# Nanobody edits against an ABM domain-containing protein

The target is an ABM domain-containing protein from Burkholderiales, and the sequence shown may be just one domain of it.

Target sequence: MNAAQKPRVTDGHVVTVYFQVRSEHLDDFRQAILENAHASLTLEFGCLAFDVCEDVERQKFFLYELYTSARAFAEHLETTHFKAFDSMSSKWISDKTVTQYARLTSGVPAMQHEED

The binding site combines a strand near the target's N-terminus, the end of a helix with its following loop, and neighboring strands and loops. The binder is a nanobody (VHH) of 126 residues.

Starting binder sequence: QVQLVESGGGLVQAGGSLRLSCAASGNLYNVRKVGWYRQTPGSQRELVATILYIGGRFAGNTNYVDSVKGRFTISGDNAKNTVYLQMSSLKPEDTAVYYCNLLGLDPVGRAIVDYWGQGTQVTVSS

Folding the sequences together gives this model.
Amino acid sequence: MNAAQKPRVTDGHVVTVYFQVRSEHLDDFRQAILENAHASLTLEFGCLAFDVCEDVERQKFFLYELYTSARAFAEHLETTHFKAFDSMSSKWISDKTVTQYARLTSGVPAMQHEED
Amino acid sequence: QVQLVESGGGLVQAGGSLRLSCAASGNLYNVRKVGWYRQTPGSQRELVATILYIGGRFAGNTNYVDSVKGRFTISGDNAKNTVYLQMSSLKPEDTAVYYCNLLGLDPVGRAIVDYWGQGTQVTVSS
Repeated sequence: MNAAQKPRVTDGHVVTVYFQVRSEHLDDFRQAILENAHASLTLEFGCLAFDVCEDVERQKFFLYELYTSARAFAEHLETTHFKAFDSMSSKWISDKTVTQYARLTSGVPAMQHEED
Repeated sequence: QVQLVESGGGLVQAGGSLRLSCAASGNLYNVRKVGWYRQTPGSQRELVATILYIGGRFAGNTNYVDSVKGRFTISGDNAKNTVYLQMSSLKPEDTAVYYCNLLGLDPVGRAIVDYWGQGTQVTVSS
């Protein structure tokens, strides 16, 4: 059986995060979240994307995170770099919303073209 | 489709050196991580080293398992799409089958895929 070269295929696990940041802490928060994003991408096998976006006018941040699985996200929450960030940032933010999604990878409905 | 060709394994005495190579071909634009894993019989594959890969190029951000830090170096050659694992100061406990791995998104950017080589045996004698 020579299936060892066939790729494994998964859909992935998406996490989005919104932060409202207190204006006097924007510079500290920005530095810390970028350091956490860098550590997550570098040190965590299962972290494939960690995009940090800033709404400067409203002092909000949006994160888009892609993990290989829900287990990979659970492992992220146990890392030293996440725990350090979470502890520090709690003093700098007024609101945080975390939402998780099962990622869907097919965008073309088969029913519209053929196959049933 | 992505293909991986590993080479460089063999028998070496403790304290010796080997360089593993993994040449990758195909559409690699959406690959995000490239790495080496190793496996002994009866155990799960263990991460050895990784290097980030962005936009079809090695990015240079590397990570190592503690047991190989200071002894192993992962690097990439963008012109050849080849990743290397330079292994020095080899120990008998480094004996394993070493696998090249690519992890990222498929060419259209939808599914997460990982690609594995066939493996190359490294045997370190005492």

Numbering runs sequentially along each chain and follows no antibody scheme. All structures and outcomes here are computed predictions that no measurement has verified. Each mutant is made from the running best, initially the starting design, and compared with it.

## 1. L52N

Problem: Does L52N, in the binder's CDR2, leave binding unchanged?

Solution: No, predicted binding goes down, and the edit is dropped. Leu52 lightly brushes target Leu41 and Thr42, near the helix end. The mutant cannot be placed reliably, so its contacts are unknown, but a polar amide may suit this partly nonpolar surface less well than leucine.

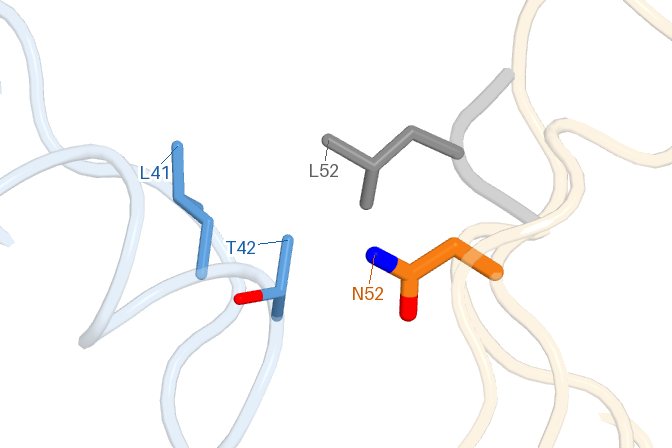
L52N beside target Leu41 and Thr42, with the old side chain gray, the new one orange and target residues blue. Dashes in these pictures mark polar contacts in a single prediction; the text goes by what most predictions agree on, which may be fewer bonds.

## 2. I112R

Problem: Would the CDR3 mutant I112R outcompete the running best for the target?

Solution: No, it is predicted to lose by a wide margin. Binder Ile112 forms a backbone-to-backbone hydrogen bond with target Thr10 and nestles against target Leu48, Leu66 and Thr68. No dependable arrangement emerges with arginine, whose long, charged side chain probably fits this largely hydrophobic patch poorly.

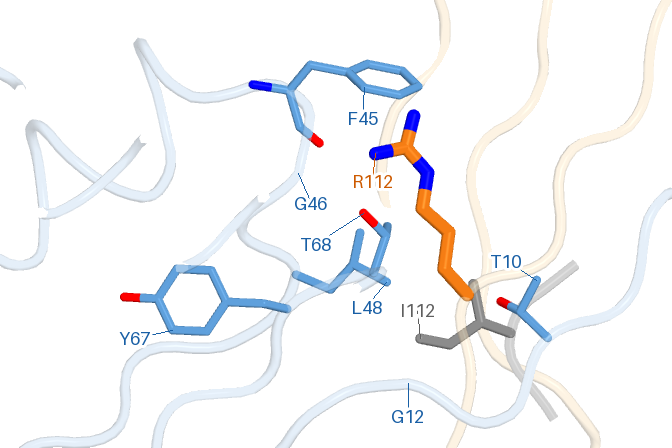
I112R laid onto the earlier design's pose, near target Thr10, Phe45, Leu48 and Thr68.

## 3. L105N

Problem: What is the verdict on L105N, in CDR3?

Solution: Strongly detrimental, according to the prediction. Binder Leu105 only grazes target Leu66 and Arg103, yet with asparagine the binder's position becomes uncertain. Such light contact hardly explains so large a loss, though leucine may help shape the loop or shelter the hydrophobic patch.

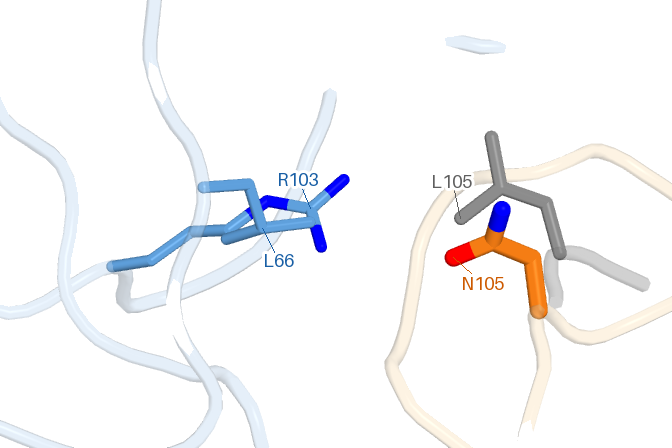
L105N with target Leu66 and Arg103.

## 4. I112S

Problem: Would I112S disrupt binding to the target?

Solution: Yes, modelled binding is severely disrupted. Serine could in principle keep the backbone bond to target Thr10, but it is too small and polar to replace isoleucine against target Leu48, Leu66 and Thr68. The mutant's placement is unreliable, so lost packing remains an inference.

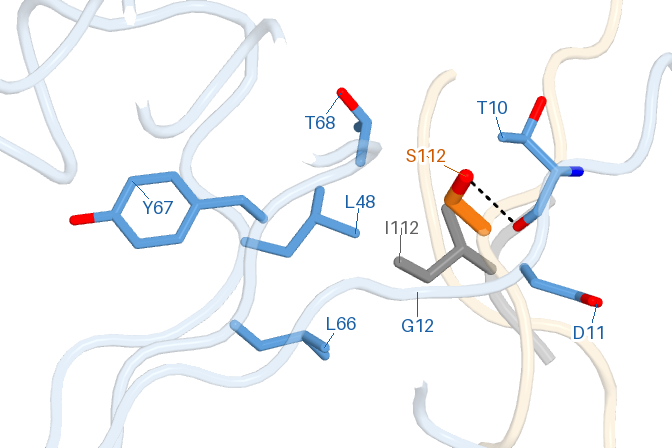
I112S among target Thr10, Leu48, Leu66 and Thr68.

## 5. I112F

Problem: Does I112F leave binding unchanged?

Solution: No, predicted binding falls steeply, and Ile112 stays. Phenylalanine is hydrophobic, yet it yields no trustworthy complex. Together with arginine and serine, it suggests that the patch around target Leu48, Leu66 and Thr68 needs isoleucine's size and branched shape as well as its nonpolar character.

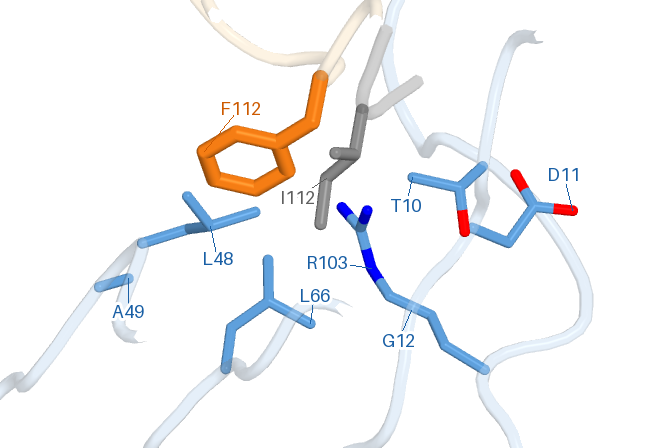
I112F with target Thr10, Leu48, Leu66 and Arg103.

## 6. R32M

Problem: Would the CDR1 mutant R32M outcompete the running best?

Solution: No, it is expected to lose. Binder Arg32 makes glancing contact with target Leu48, and where methionine would sit is unclear. Methionine keeps a long, flexible chain but gives up the charged, hydrogen-bonding tip, which may be what matters here.

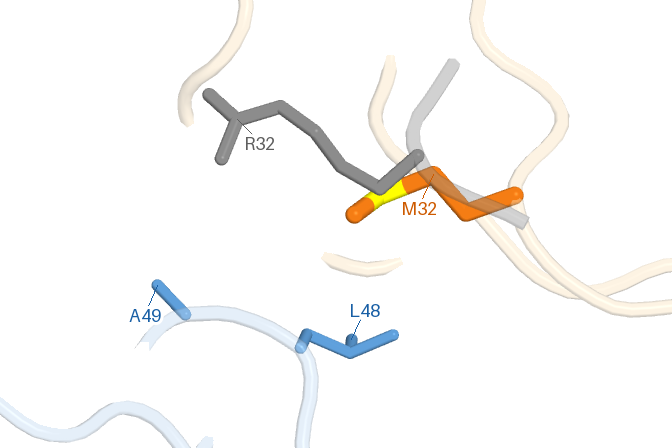
R32M beside target Leu48 and Ala49.

## 7. D114S

Problem: What is the verdict on D114S, in CDR3?

Solution: Neutral in the prediction, so the running best stands. Binder Asp114 pairs its backbone with that of target Arg8 and also hydrogen-bonds to that backbone through its side chain. Serine keeps only the backbone pairing, suggesting that the side-chain bond adds little.

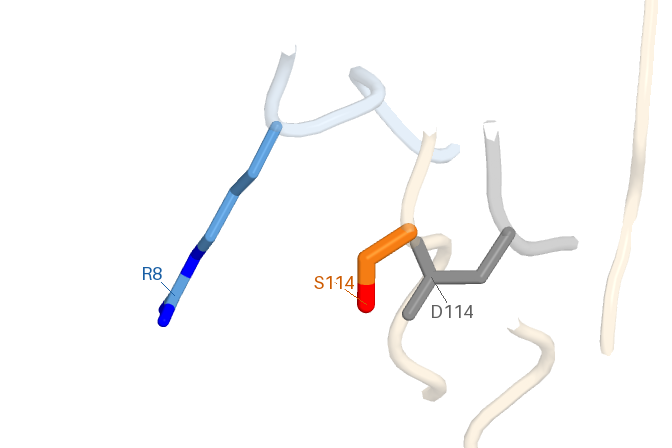
D114S next to target Arg8.

## 8. V113Y

Problem: Would V113Y, in CDR3, disrupt binding to the target?

Solution: Yes, computed binding weakens. Binder Val113 skims target Pro7, Arg8 and Val9, lying between the residues that pair with this strand. The tyrosine mutant has no well-defined placement. Valine's compact, beta-branched side chain favors an extended backbone, and a large ring may crowd the pairing.

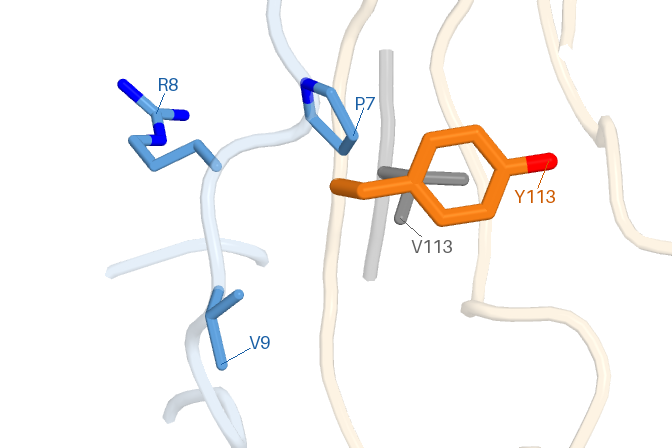
V113Y alongside target Pro7, Arg8 and Val9.

## 9. L52F

Problem: Does L52F leave binding unchanged?

Solution: No, binding is predicted to go down. Leucine's light contact with target Leu41 and Thr42 gives way to an uncertain complex. Since both polar asparagine and bulky phenylalanine lose, a medium-sized aliphatic side chain seems to suit this spot.

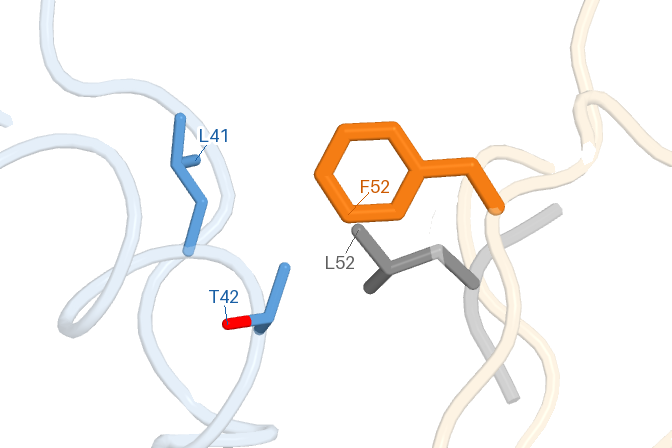
L52F with target Leu41 and Thr42.

## 10. G109P

Problem: Would the CDR3 mutant G109P outcompete the running best?

Solution: Plausibly not; they are predicted to be evenly matched, and glycine stays. Binder Gly109 grazes target Arg103, whereas proline grazes target Thr105. Elsewhere, binder Leu47 settles against target Phe45 and binder Leu105 against target Leu66. The loop appears to tolerate a rigid residue, but the added contacts bring no clear gain.

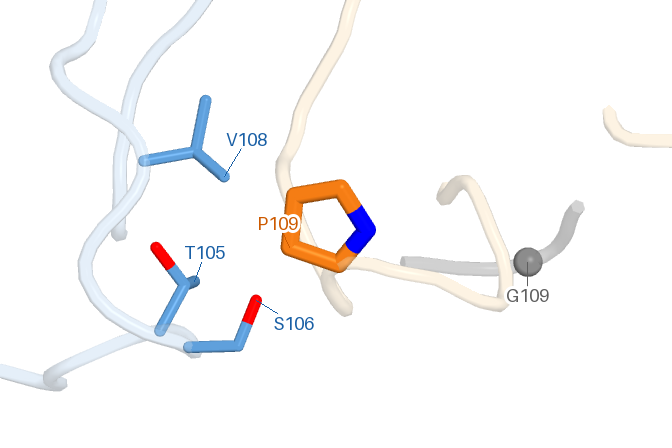
G109P near target Thr105, Ser106 and Val108, with the old binder laid onto the new pose.

## 11. R32L

Problem: What is the verdict on R32L?

Solution: Highly detrimental to predicted binding. Arginine lies lightly against target Leu48, while the leucine mutant cannot be positioned with any certainty. Both nonpolar replacements fare poorly, which points to a role for arginine's polar tip. Shorter, branched leucine may also mimic its reach less well than methionine.

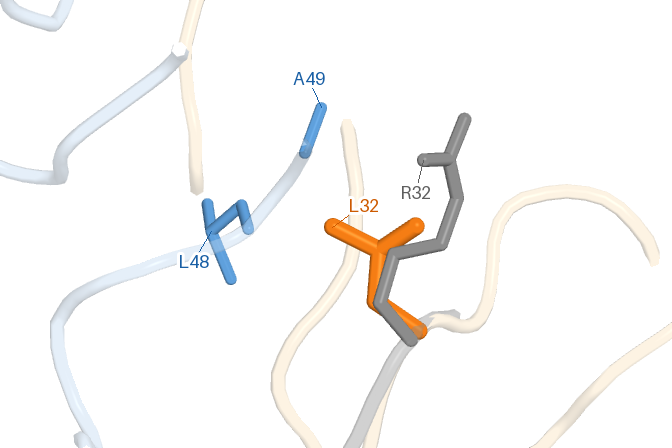
R32L laid onto the earlier design's pose, beside target Leu48 and Ala49.

## 12. D114E

Problem: Would D114E disrupt binding to the target?

Solution: No, it enhances predicted binding, and this mutant becomes the running best. Glutamate keeps the backbone pairing with target Arg8 and loses aspartate's side-chain bond. Target Gln5 gains a backbone hydrogen bond with binder Val2 and packing from binder Leu4 and Tyr115. Serine shed the same side-chain bond without benefit, so the gain may reflect these new contacts or an acid with longer reach near the positive Arg8.

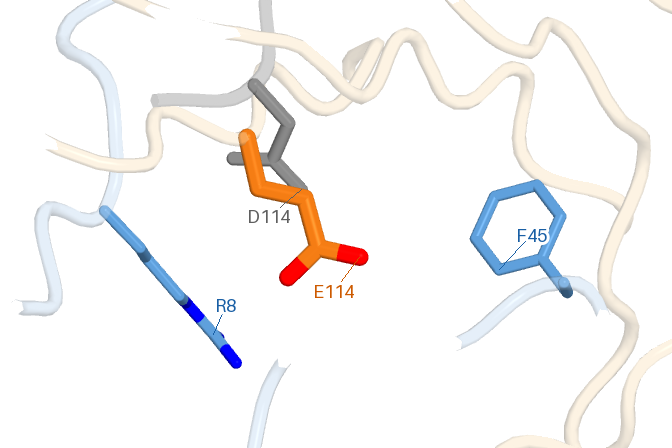
D114E with target Arg8 and Phe45.

## 13. V108G

Problem: Does V108G, in the binder's CDR3, leave binding unchanged?

Solution: Yes, modelled binding is about the same, and the edit is not kept. Neither valine nor glycine holds a lasting contact with the target. Binder Asn101 loses its packing with target Phe45, and binder Tyr115 with target Gln5, at no evident cost.

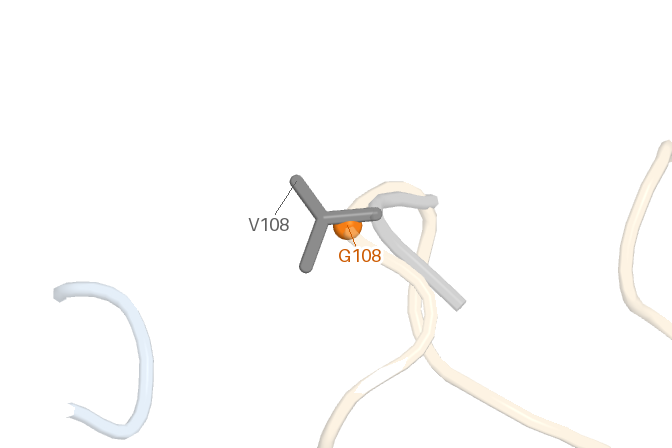
V108G, with no target residue near enough to be drawn.

## 14. Y53R

Problem: Would the CDR2 mutant Y53R outcompete the running best?

Solution: Yes, it is predicted to, and Y53R is carried forward with D114E. Neither tyrosine nor arginine consistently touches the target. Binder Arg32 now rests against target Leu48, while binder Val2 and Leu4 lose their contacts with target Gln5, and binder Val113 its packing with target Pro7. The benefit is presumably indirect, as these contacts do not clearly explain it.

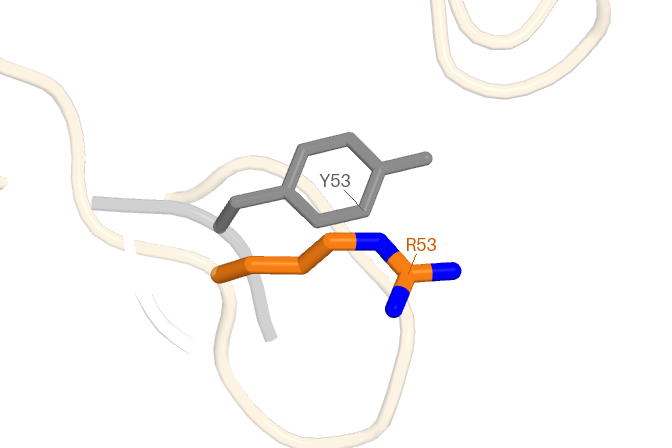
Y53R, with no target residue close enough to appear.

## 15. A111E

Problem: What is the verdict on A111E, in CDR3?

Solution: Beneficial in the prediction, so it joins the running best. Binder Ala111 only brushes target Val9, Thr10, Arg103 and Thr105. Glutamate lies against target Val9, and binder Asn61 gains a hydrogen bond to target Thr42. The longer side chain probably supplies more packing surface. Its charge may also suit nearby target Arg103, although no salt bridge appears between them.

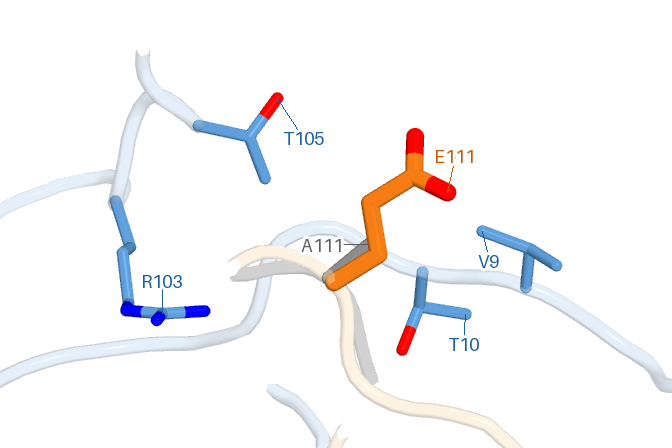
A111E among target Val9, Thr10, Arg103 and Thr105.

## 16. G104W

Problem: Would G104W, in CDR3, disrupt binding to the target?

Solution: Yes, predicted binding is badly disrupted, and the edit is dropped. Binder Gly104 sits just within reach of target Leu48. With tryptophan the binder shifts, and the new side chain merely grazes target Asp116. Binder Val113 gains packing with target Val9, but binder Asn61 loses its bond to target Thr42. The original arrangement may leave no room for the ring.

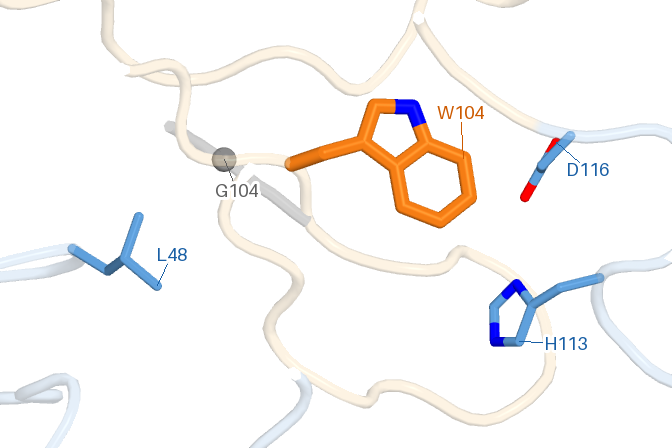
G104W with target Leu48, His113 and Asp116.

## 17. G104Q

Problem: Does G104Q leave binding unchanged?

Solution: No, computed binding drops sharply, and glycine stays. Glutamine gives up the light touch on target Leu48 and finds no stable partner. Binder Asn61 loses its hold on target Thr42, and binder Asn63 its hydrogen bond to the backbone of target Leu43. Binder Arg110 also comes close to target Arg103, a likely repulsion.

New packing by binder Asn63 and Val113, against target Thr42 and Val9 respectively, does not compensate. Both replacements at this position suggest that the loop needs glycine's small size or backbone freedom.

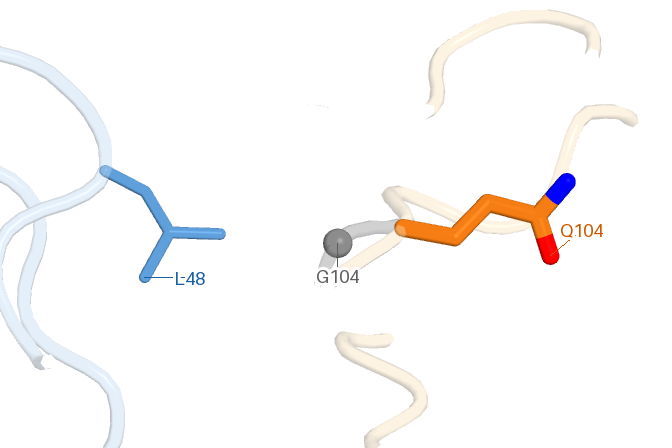
G104Q near target Leu48.

## The final design

The overall best is mutant 15, which carries Y53R, A111E and D114E. It is predicted to bind far better than the starting design, with moderate confidence in the modelled interface.

Final binder sequence: QVQLVESGGGLVQAGGSLRLSCAASGNLYNVRKVGWYRQTPGSQRELVATILRIGGRFAGNTNYVDSVKGRFTISGDNAKNTVYLQMSSLKPEDTAVYYCNLLGLDPVGREIVEYWGQGTQVTVSS

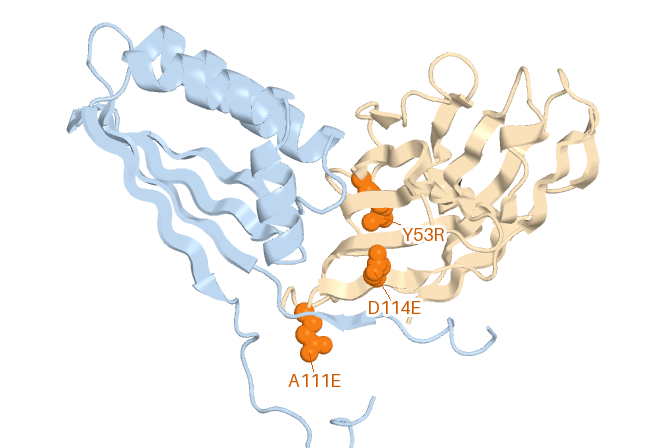
The whole final complex, with the target pale blue, the binder pale orange and side chains that differ from the start as orange spheres.

## What this target wants from a binder

The predictions favor a CDR3 that runs along the target's N-terminal strand, with binder Ile112 and Glu114 pairing through their backbones with target Thr10 and Arg8. Isoleucine is strongly preferred at 112, against target Leu48, Leu66 and Thr68. Glutamate suits binder position 111, against target Val9, and position 114, where it forms a salt bridge with target Arg8 in the final model.

Target Phe45 is surrounded by binder Lys33, Tyr37, Leu47, Thr50, Asn101 and Leu103, while binder Lys33, Asn61 and Asn63 hydrogen-bond to the helix end and its loop. These positions are untested by edits, but they suggest a need for nonpolar surface around the ring and polar groups beside it.

The predictions also favor arginine at binder position 32, which hydrogen-bonds to the backbone of target Leu48 in the final design, and at 53, for unclear reasons. Binder Leu52, Gly104, Leu105 and Val113 are worth keeping even where their contacts look slight. The changes to avoid are charged, small polar or aromatic residues at 112, nonpolar ones at 32, aromatic rings at 52 or 113, asparagine at 52 or 105, and added bulk at 104.